# A nanobody against holo-[acyl-carrier-protein] synthase, mutation by mutation

An arginine reaches out from a helix of holo-[acyl-carrier-protein] synthase, our target from Eubacteriales, and meets all three CDR loops of a designed nanobody. Every structure and binding outcome here is a computed prediction, not a measurement.

Target sequence: MYPGVDVIEIERVEQAFKRQPKLVERLFTERECKALKGKAVQSYAARFAGKEAILKTLGSELPGLSWHDIEILTNPSGEPIVYLSSRAMAKVSVRGGSQVRVSLSHNRTQAMAFAILT

Starting nanobody: QVQLVETGGGLVQPGGSLRLSCTASGFTLSNYEMNWVRQAPGKGLEWLSGIDDASGLTYYADSVKGRFTISRDNAKNTLYLQMNSLQPDDTAVYFCARNKFRDILNEFEYWGQGTQVTVSS

A model of the two together, with the target as the first chain:
């Protein structure tokens, strides 16, 4: 199994969104955007950190994936659920795994994610 | 020796069209998120359009959507911006810009020298 972790400053995410107006849509799928609509920037930052952590479980030199290949949604209890595209799932399989799980957290200034490929 | 070289700017009348090119060297263009930005006289930088690395999905600022089209030719390692229905407020220096590898949140890491587009009658 392979771990991945990411920590990001929430202000950095906020500044990036101001600089590039379509960045939210560039990072997040339509389903993710719908789920994040109306939430504070901390939630966006945590999801981005989640995508980074998941990518790290696939290997930091990996080519050929984009941000929409990784989708983080929540079930009704609030648990994060990872959905991978076919080509992201192929990368998981190359590493001998079958799924990726993620945990998200934040405080006032930082967002954090831990992912594990099993 | 990462380089980005923009060409294709010039003087055009209102309603006209131009196609800008950005030739990349020192890296494979399709491995990075690529962008077009512009700077009008006395203004800050304005992000215009982006193209994702693997998916090739394209994105446009509202100010140019429907008029501008980003594309790339991976065999020529070249990024394009087709600009139609140009108006005087499109007058600016246009740059192509590369994000850091898998770091779309950072400021753009590499820029070209820019190409001047002037729209006037």
């Amino acid at each position: 199994m392979y771990p991945g972790v990411d920590v990001i400053e929430i202000e950095r995410v906020e500044q990036a969104f101001k600089r590039q107006p379509k960045l939210v849509e560039r990072l997040f799928t339509e389903r993710e955007c719908k789920a994040l609509k109306g939430k504070a920037v901390q939630s966006y930052a945590a999801r981005f950190a989640g995508k980074e952590a998941i990518l790290k479980t696939l290997g930091s030199e990996l080519p050929g994936l984009s941000w929409h290949d990784i989708e983080i949604l929540t079930n009704p209890s609030g648990e994060p659920i990872v959905y991978l595209s076919s080509r992201a799932m192929a990368k998981v399989s190359v590493r001998g795994g079958s799924q990726v799980r993620v945990s998200l957290s934040h405080n006032r200034t930082q967002a954090m994610a831990f992912a594990i490929l099993t | 020796q990462v380089q980005l070289v923009e060409t294709g700017g010039g003087l055009v009348q209102p309603g006209g069209s131009l196609r800008l090119s950005c030739t990349a060297s020192g890296f494979t263009l399709s491995n990075y998120e690529m962008n077009w930005v512009r700077q009008a006289p006395g203004k800050g930088l304005e992000w215009l359009s982006g193209i994702d690395d693997a998916s090739g999905l394209t994105y446009y600022a509202d100010s140019v959507k429907g008029r501008f089209t980003i594309s790339r030719d991976n065999a020529k390692n070249t990024l394009y911006l087709q600009m139609n229905s140009l108006q005087p407020d499109d007058t600016a220096v246009y740059f192509c810009a590369r994000n850091k590898f898998r770091d779309i949140l950072n400021e753009f890491e590499y820029w070209g020298q820019g190409t001047q587009v002037t729209v006037s009658s």

Numbering is sequential along each chain and follows no antibody scheme. That arginine is target Arg26, which begins in a salt bridge with binder Asp52 and hydrogen-bonds to binder Asn35 and the backbones of Met34 and Ile51. Each variant is built from, and compared with, the best design so far, called the template.

## p.Leu57Arg

What consequence does p.Leu57Arg have for binding? Predicted binding becomes stronger. In CDR2, the leucine only grazes target His68, whereas the arginine packs against it, probably thanks to its longer reach. This variant becomes the template.

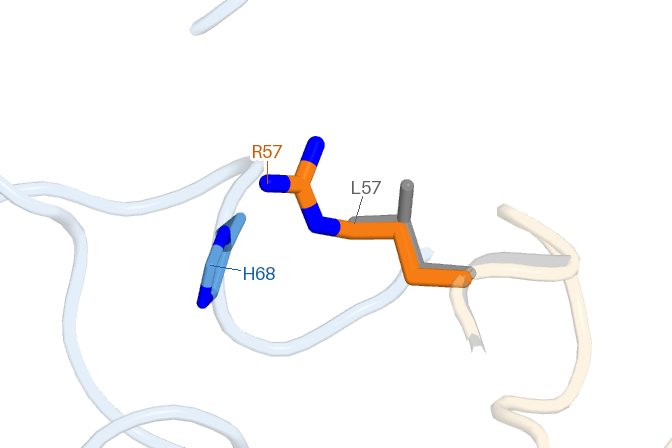
Binder p.Leu57Arg beside target His68, with the old side chain gray, the new one orange and the target blue. Dashes in these pictures mark polar contacts in a single prediction; some don't hold up in repeat predictions, and the text doesn't count them.

## p.Gly50Ser, p.Asp52Glu and p.Asp53Asn

Would these CDR2 mutations be a step backward? Yes, predicted binding worsens. Binder Ser50 and Asn53 add hydrogen bonds to target Arg26 and the Leu65 backbone, respectively. Binder residue 52, however, trades its salt bridge for a hydrogen bond to target Ser66. Target Arg26 pairs with binder Glu33 instead and loses the Ile51 backbone, a rearrangement that may outweigh the additions.

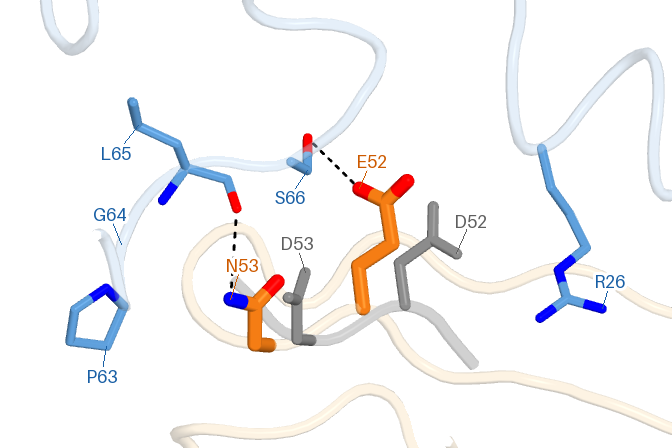
Binder p.Asp53Asn and p.Asp52Glu with target Arg26, Leu65 and Ser66.

## p.Glu33Asp, p.Ile104Pro and p.Asn106Asp

Does the nanobody bind better with these mutations? Yes, it is predicted to. In CDR3, Asp106 turns a hydrogen bond with target Arg12 into a salt bridge. Binder Pro104 keeps target Leu27 and Trp67 while exchanging Leu23 and Arg26 for Phe48. In CDR1, shortening residue 33 removes a hydrogen bond to target Trp67. Charge pairing and a compact ring against aromatic residues could both help. All three mutations carry forward.

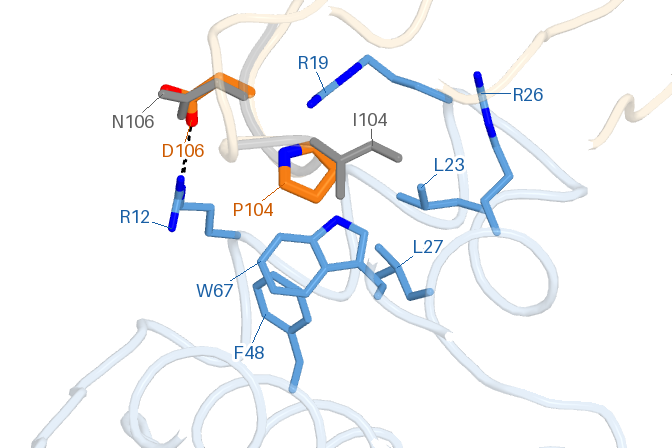
Binder p.Ile104Pro and p.Asn106Asp with target Arg12, Leu27, Phe48 and Trp67.

## p.Asp52Glu, p.Phe101Pro and p.Glu107Asp

Does this variant gain or lose affinity relative to the template? It loses a great deal of predicted affinity. Target Arg26 gains a salt bridge with binder Asp33 but gives up its bonds to residue 52 and the Met34 and Ile51 backbones. In CDR3, Pro101 drops the phenylalanine's contact with target Glu61. A new salt bridge from binder Asp107 to target Arg19 does not rescue the combination.

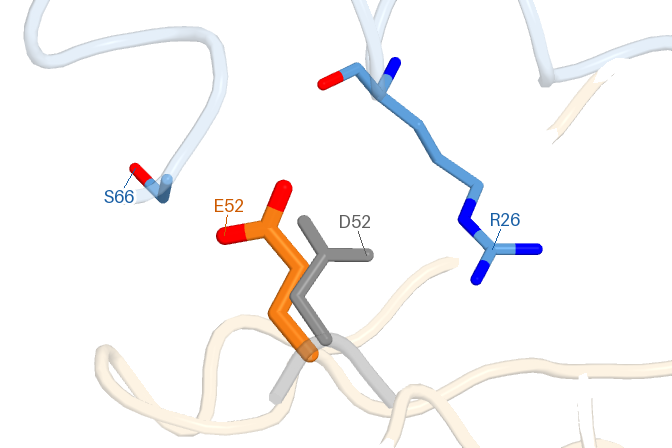
Binder p.Asp52Glu with target Arg26 and Ser66.

## p.Asp52Glu, p.Phe101Pro and p.Pro104Ile

What do these mutations do to binding? Modelled binding becomes much weaker. Binder Ile104 recovers its original contacts, leaving target Phe48. Again, binder residue 101 releases target Glu61, and target Arg26 loses its salt bridge and backbone hydrogen bonds. Suspicion falls on the two mutations shared with the previous variant.

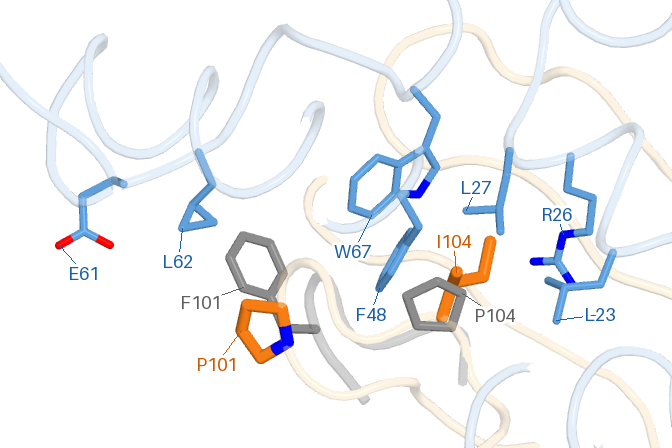
Binder p.Pro104Ile and p.Phe101Pro with target Leu27, Phe48, Glu61 and Trp67.

## p.Asp52Glu

Would p.Asp52Glu alone be a step backward? Yes, predicted binding worsens sharply. Glutamate keeps the charge and adds one methylene, yet it hydrogen-bonds to target Ser66 instead of pairing with Arg26. That arginine loses its hydrogen bonds to binder Met34, Asn35 and Ile51 and engages Asp33 and Asn99. The longer acid apparently promotes a poorer arrangement, which could account for much of the previous two losses.

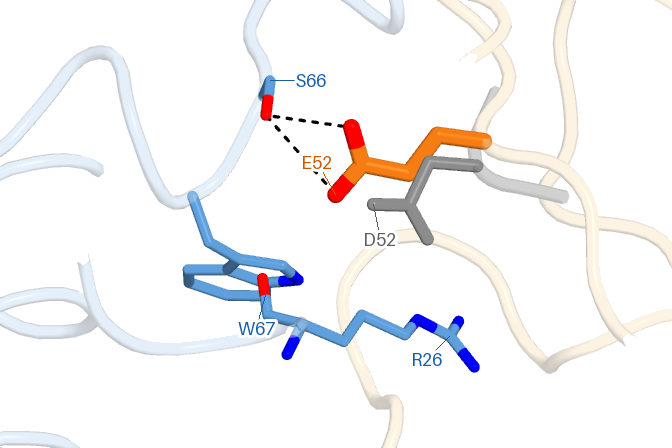
Binder p.Asp52Glu with target Arg26, Ser66 and Trp67.

## p.Gly50Arg, p.Tyr59Trp and p.Glu107Arg

Is binding better with these mutations? No, it is predicted to be far worse, and the nanobody cannot be placed reliably. In the template, binder Gly50 and Tyr59 lie by target Arg26, and binder Glu107 rests on target Arg19. Crowding and repulsion between arginines are plausible causes, but the new contacts are unknown.

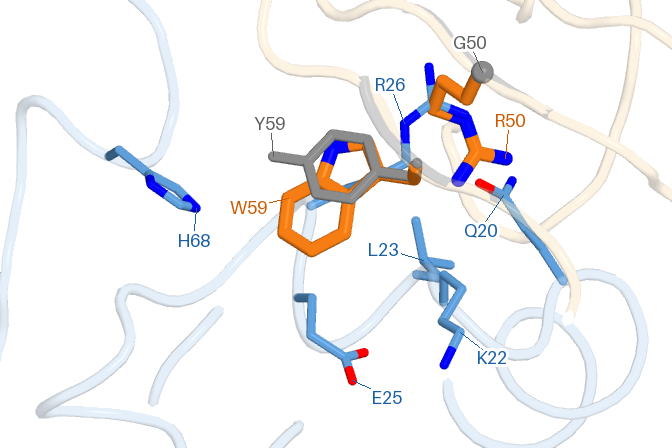
Binder p.Tyr59Trp and p.Gly50Arg, laid onto the template's pose, with target Lys22, Glu25 and Arg26.

## p.Tyr59Gln, p.Arg102Phe and p.Asp106Glu

Is affinity gained or lost here? Predicted affinity falls. In CDR3, Arg102 lies against target Leu55 and Leu62 and hydrogen-bonds to the latter's backbone. A phenylalanine side chain cannot make that bond and settles on target Glu61, perhaps the main cost. Binder Gln59 exchanges target Glu25 for Lys22 and hydrogen-bonds to Arg26, while binder Glu106 preserves the salt bridge to target Arg12.

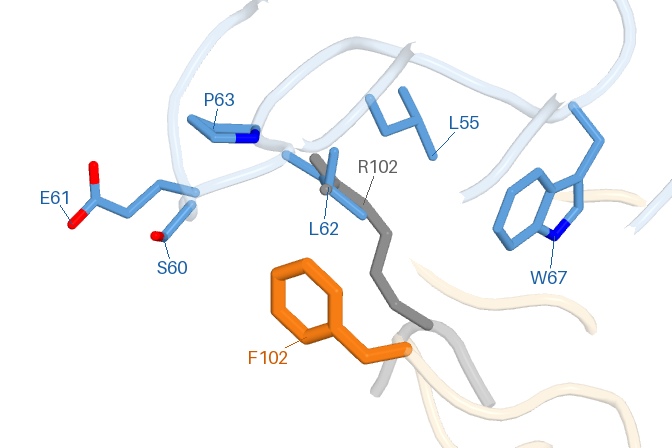
Binder p.Arg102Phe with target Leu55, Glu61 and Leu62.

## p.Asp33Pro, p.Arg102Asn and p.Asp103Ser

What consequence does this set have? Computed binding becomes weaker. The short binder Asn102 only brushes target Leu55 and misses the Leu62 backbone, and binder Ser103 forfeits a salt bridge with target Arg12. Binder residue 33 hardly meets the target either way, so the CDR3 losses are the likelier explanation.

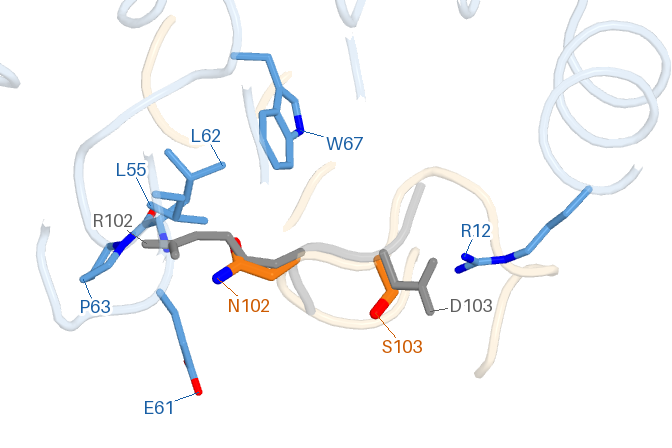
Binder p.Arg102Asn and p.Asp103Ser with target Arg12, Leu55 and Leu62.

## p.Asp33Glu, p.Arg57Leu and p.Pro104Ile

Would these mutations set the binder back? Yes, predicted binding worsens greatly. All three restore starting residues. Binder Glu33 regains its hydrogen bond to target Trp67, binder Leu57 contacts target His68, and binder Ile104 swaps target Phe48 for Leu23 and Arg26. Undoing the earlier gain at position 57 probably contributes, but the contacts do not explain so large a drop.

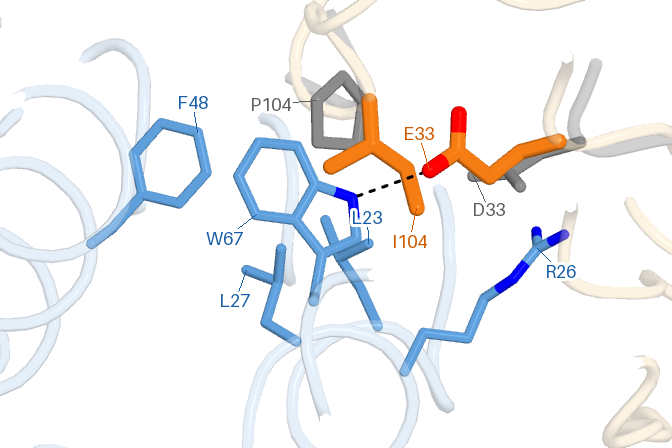
Binder p.Pro104Ile and p.Asp33Glu with target Leu23, Arg26, Phe48 and Trp67.

## p.Asn35Leu, p.Tyr59Trp and p.Arg102Ile

Does this combination bind better? No, the prediction is far worse, with no trustworthy binding geometry. Binder Leu35 and Ile102 lack the polar groups that bond to target Arg26 and the Leu62 backbone, and binder Trp59 adds bulk where tyrosine meets target Glu25 and Arg26. Any of these could be responsible.

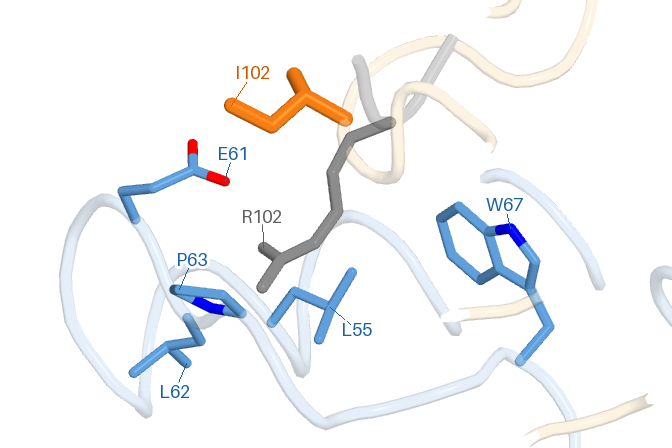
Binder p.Arg102Ile with target Leu55, Leu62 and Trp67.

## p.Ala54Val, p.Glu107Pro and p.Phe108Pro

Does this variant gain or lose affinity? It gains predicted affinity. In CDR2, the larger Val54 extends alanine's contact with target Gly64 along the loop to Leu65 and Ser66. In CDR3, Pro107 still rests on target Arg19, while Pro108 gives up a marginal contact with target Gln20. Broader packing, a stiffer CDR3 or both may explain the gain. All three mutations enter the template.

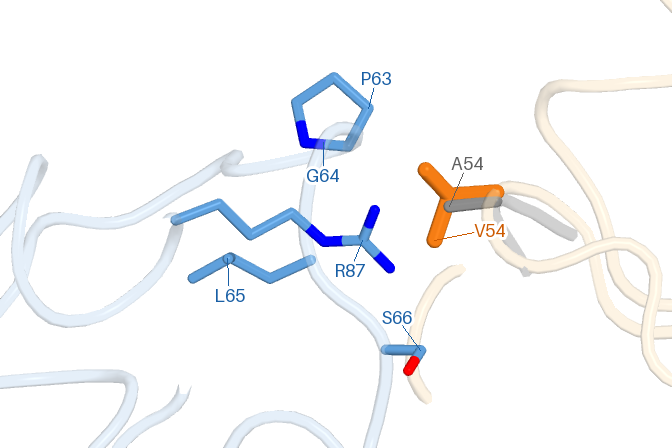
Binder p.Ala54Val with target Gly64, Leu65 and Ser66.

## p.Arg57Gln, p.Leu105Tyr and p.Asp106Gln

How do these mutations affect binding? It is expected to weaken. Binder Tyr105 occupies the same largely hydrophobic patch as leucine, formed by target Ile8, Arg12, Val13, Ala16 and Phe48, and binder Gln57 hydrogen-bonds to target His68. The neutral binder Gln106 loses the salt bridge to target Arg12, and binder Arg102 loses its bond to target Leu62. These missing polar contacts may be the cause.

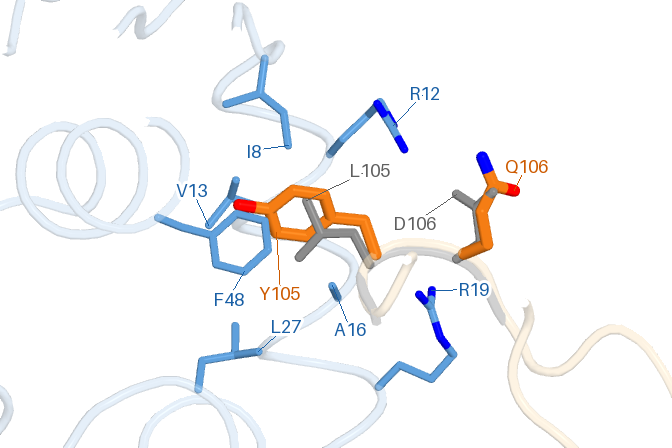
Binder p.Leu105Tyr and p.Asp106Gln with target Ile8, Arg12, Val13 and Phe48.

## p.Asn35Asp, p.Arg102Ile and p.Pro107Asp

Would this set be a step backward? Yes, modelled binding worsens. Binder Asp35 and Asp107 add salt bridges to target Arg26 and Arg19, respectively. However, binder Ile102 lets go of target Leu55 and Leu62, and binder Asp103 comes near the similarly charged target Glu52. The added charge pairs seem insufficient to offset a disturbed CDR3.

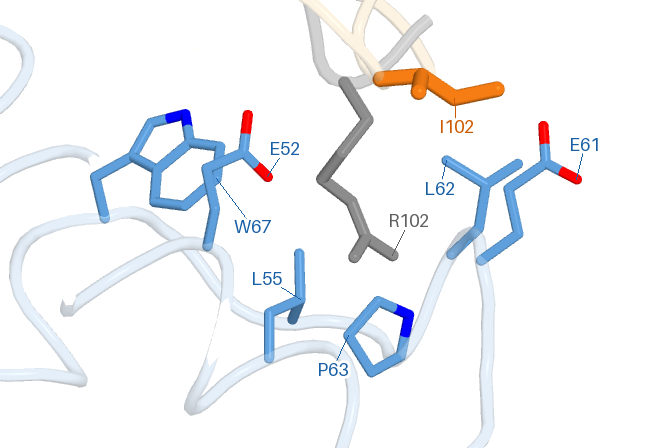
Binder p.Arg102Ile with target Glu52, Leu55 and Leu62.

## p.Asn35Gln, p.Asp52Tyr and p.Asp103Gln

Does the nanobody bind better with these three? No, predicted binding is about the same. Target Arg26 loses its hydrogen bonds to binder residues 34, 35 and 51, lies against Tyr52 and moves its salt bridge to Asp33. Binder Gln103 scarcely reaches target Arg12. Aromatic packing against the arginine may compensate, which suggests that its original network is not the only workable one.

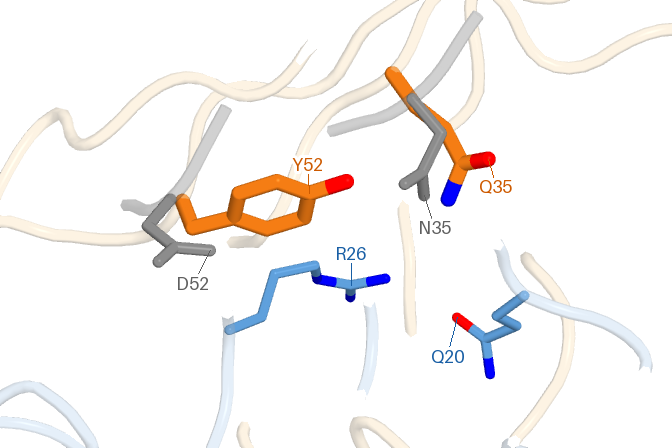
Binder p.Asp52Tyr and p.Asn35Gln with target Gln20 and Arg26.

## p.Val54Ala, p.Asn99Asp and p.Phe101Pro

Is affinity gained or lost against the template? Neither; predicted affinity is roughly conserved. Binder Ala54 and Pro101 lose their hold on the target loop from Pro63 to Ser66, and binder Met34 and Arg102 lose hydrogen bonds. A new salt bridge from Asp99 in CDR3 to target Arg26 may balance these losses. The template stays unchanged.

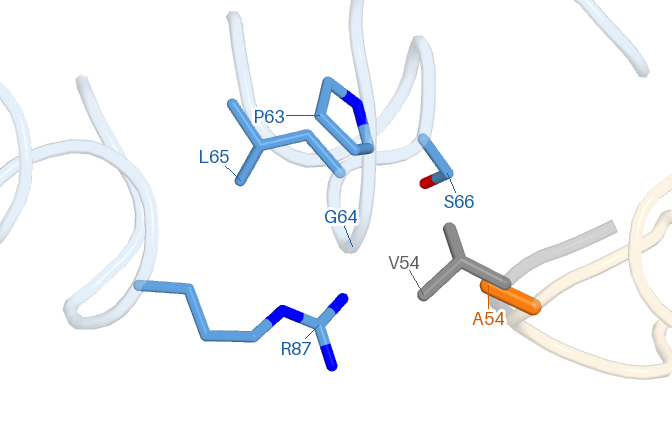
Binder p.Val54Ala with target Gly64, Leu65 and Ser66.

## p.Asn35His, p.Asp52Asn and p.Asp106Ser

What consequence do these mutations have? Predicted binding becomes weaker. Target Arg26 loses its salt bridge and its hydrogen bonds to binder residues 34, 35 and 51. Binder Ser106 offers target Arg12 only a hydrogen bond. Removing acids opposite both arginines plausibly outweighs a new backbone hydrogen bond between binder Pro104 and target Gln20.

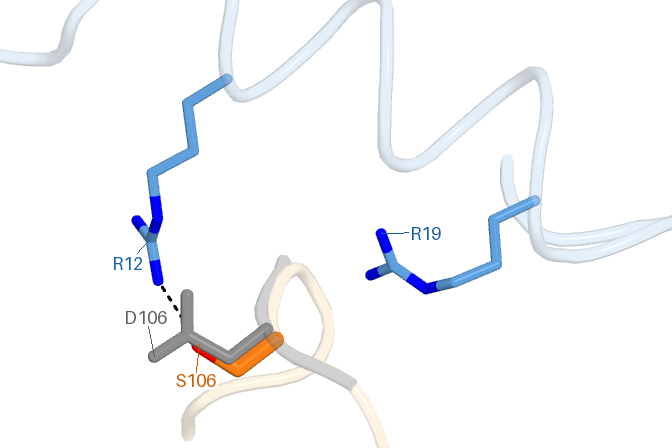
Binder p.Asp106Ser with target Arg12 and Arg19.

## p.Val54Ala, p.Pro104Ile and p.Pro107Glu

Would this combination be a step backward? Yes, computed binding worsens. Binder Ala54 reaches only target Gly64, and binder Ile104 exchanges target Phe48 and Trp67 for Leu23 and Arg26. Binder Glu107 stays against target Arg19. Reduced packing on the loop and aromatic residues, or a looser CDR3, could explain the decline.

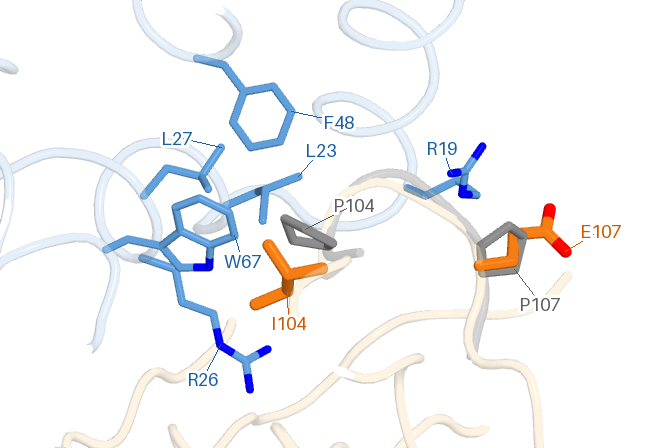
Binder p.Pro104Ile and p.Pro107Glu with target Arg19, Leu27, Phe48 and Trp67.

## The resulting design

The best design carries p.Glu33Asp, p.Ala54Val, p.Leu57Arg, p.Ile104Pro, p.Asn106Asp, p.Glu107Pro and p.Phe108Pro. It is predicted to bind far better than the starting nanobody, and its interface is modelled with confidence.

Final sequence: QVQLVETGGGLVQPGGSLRLSCTASGFTLSNYDMNWVRQAPGKGLEWLSGIDDVSGRTYYADSVKGRFTISRDNAKNTLYLQMNSLQPDDTAVYFCARNKFRDPLDPPEYWGQGTQVTVSS

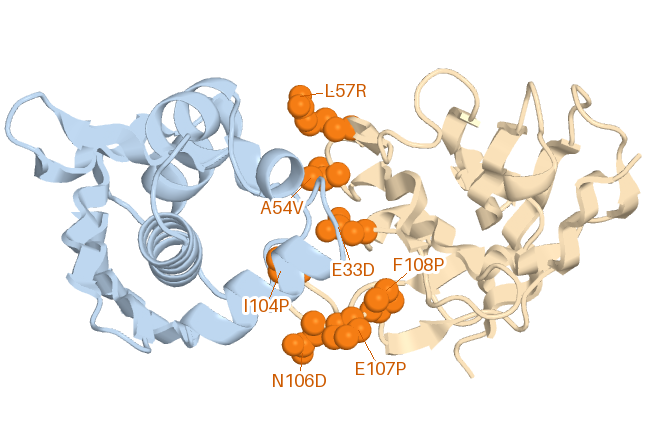
The final complex, with the target pale blue, the binder pale orange and side chains that differ from the start as orange spheres.

## What this target wants from a binder

The predictions favor a close-fitting polar cradle for target Arg26, made of binder Asp52, Asn35 and the Met34 and Ile51 backbones, with Tyr59 alongside. They also favor acids facing the target's other basic residues: binder Asp103 and Asp106 at target Arg12, and framework Asp62, which is never varied, at target Lys22.

For packing, they favor compact binder Pro104 against target Leu27, Phe48 and Trp67, hydrophobic binder Leu105 against target Ile8, Val13 and Ala16, and binder Pro107 against target Arg19. Binder Val54 covers the target loop around Leu65. Long side chains suit two further positions, with binder Arg57 reaching target His68 and binder Arg102 spanning target Leu55 and the Leu62 backbone. Among the gains, only Arg57 is tested alone, so the others share their credit.

The clearest thing to avoid is glutamate at binder position 52, although tyrosine is tolerated there in one combination. The predictions also disfavor every combination that replaces binder Arg102, Pro104 or Asp106, as well as both that contain Trp59, one of which also puts arginines beside the target's own. An added salt bridge is no guarantee of a predicted gain, so check which existing contacts change along with it.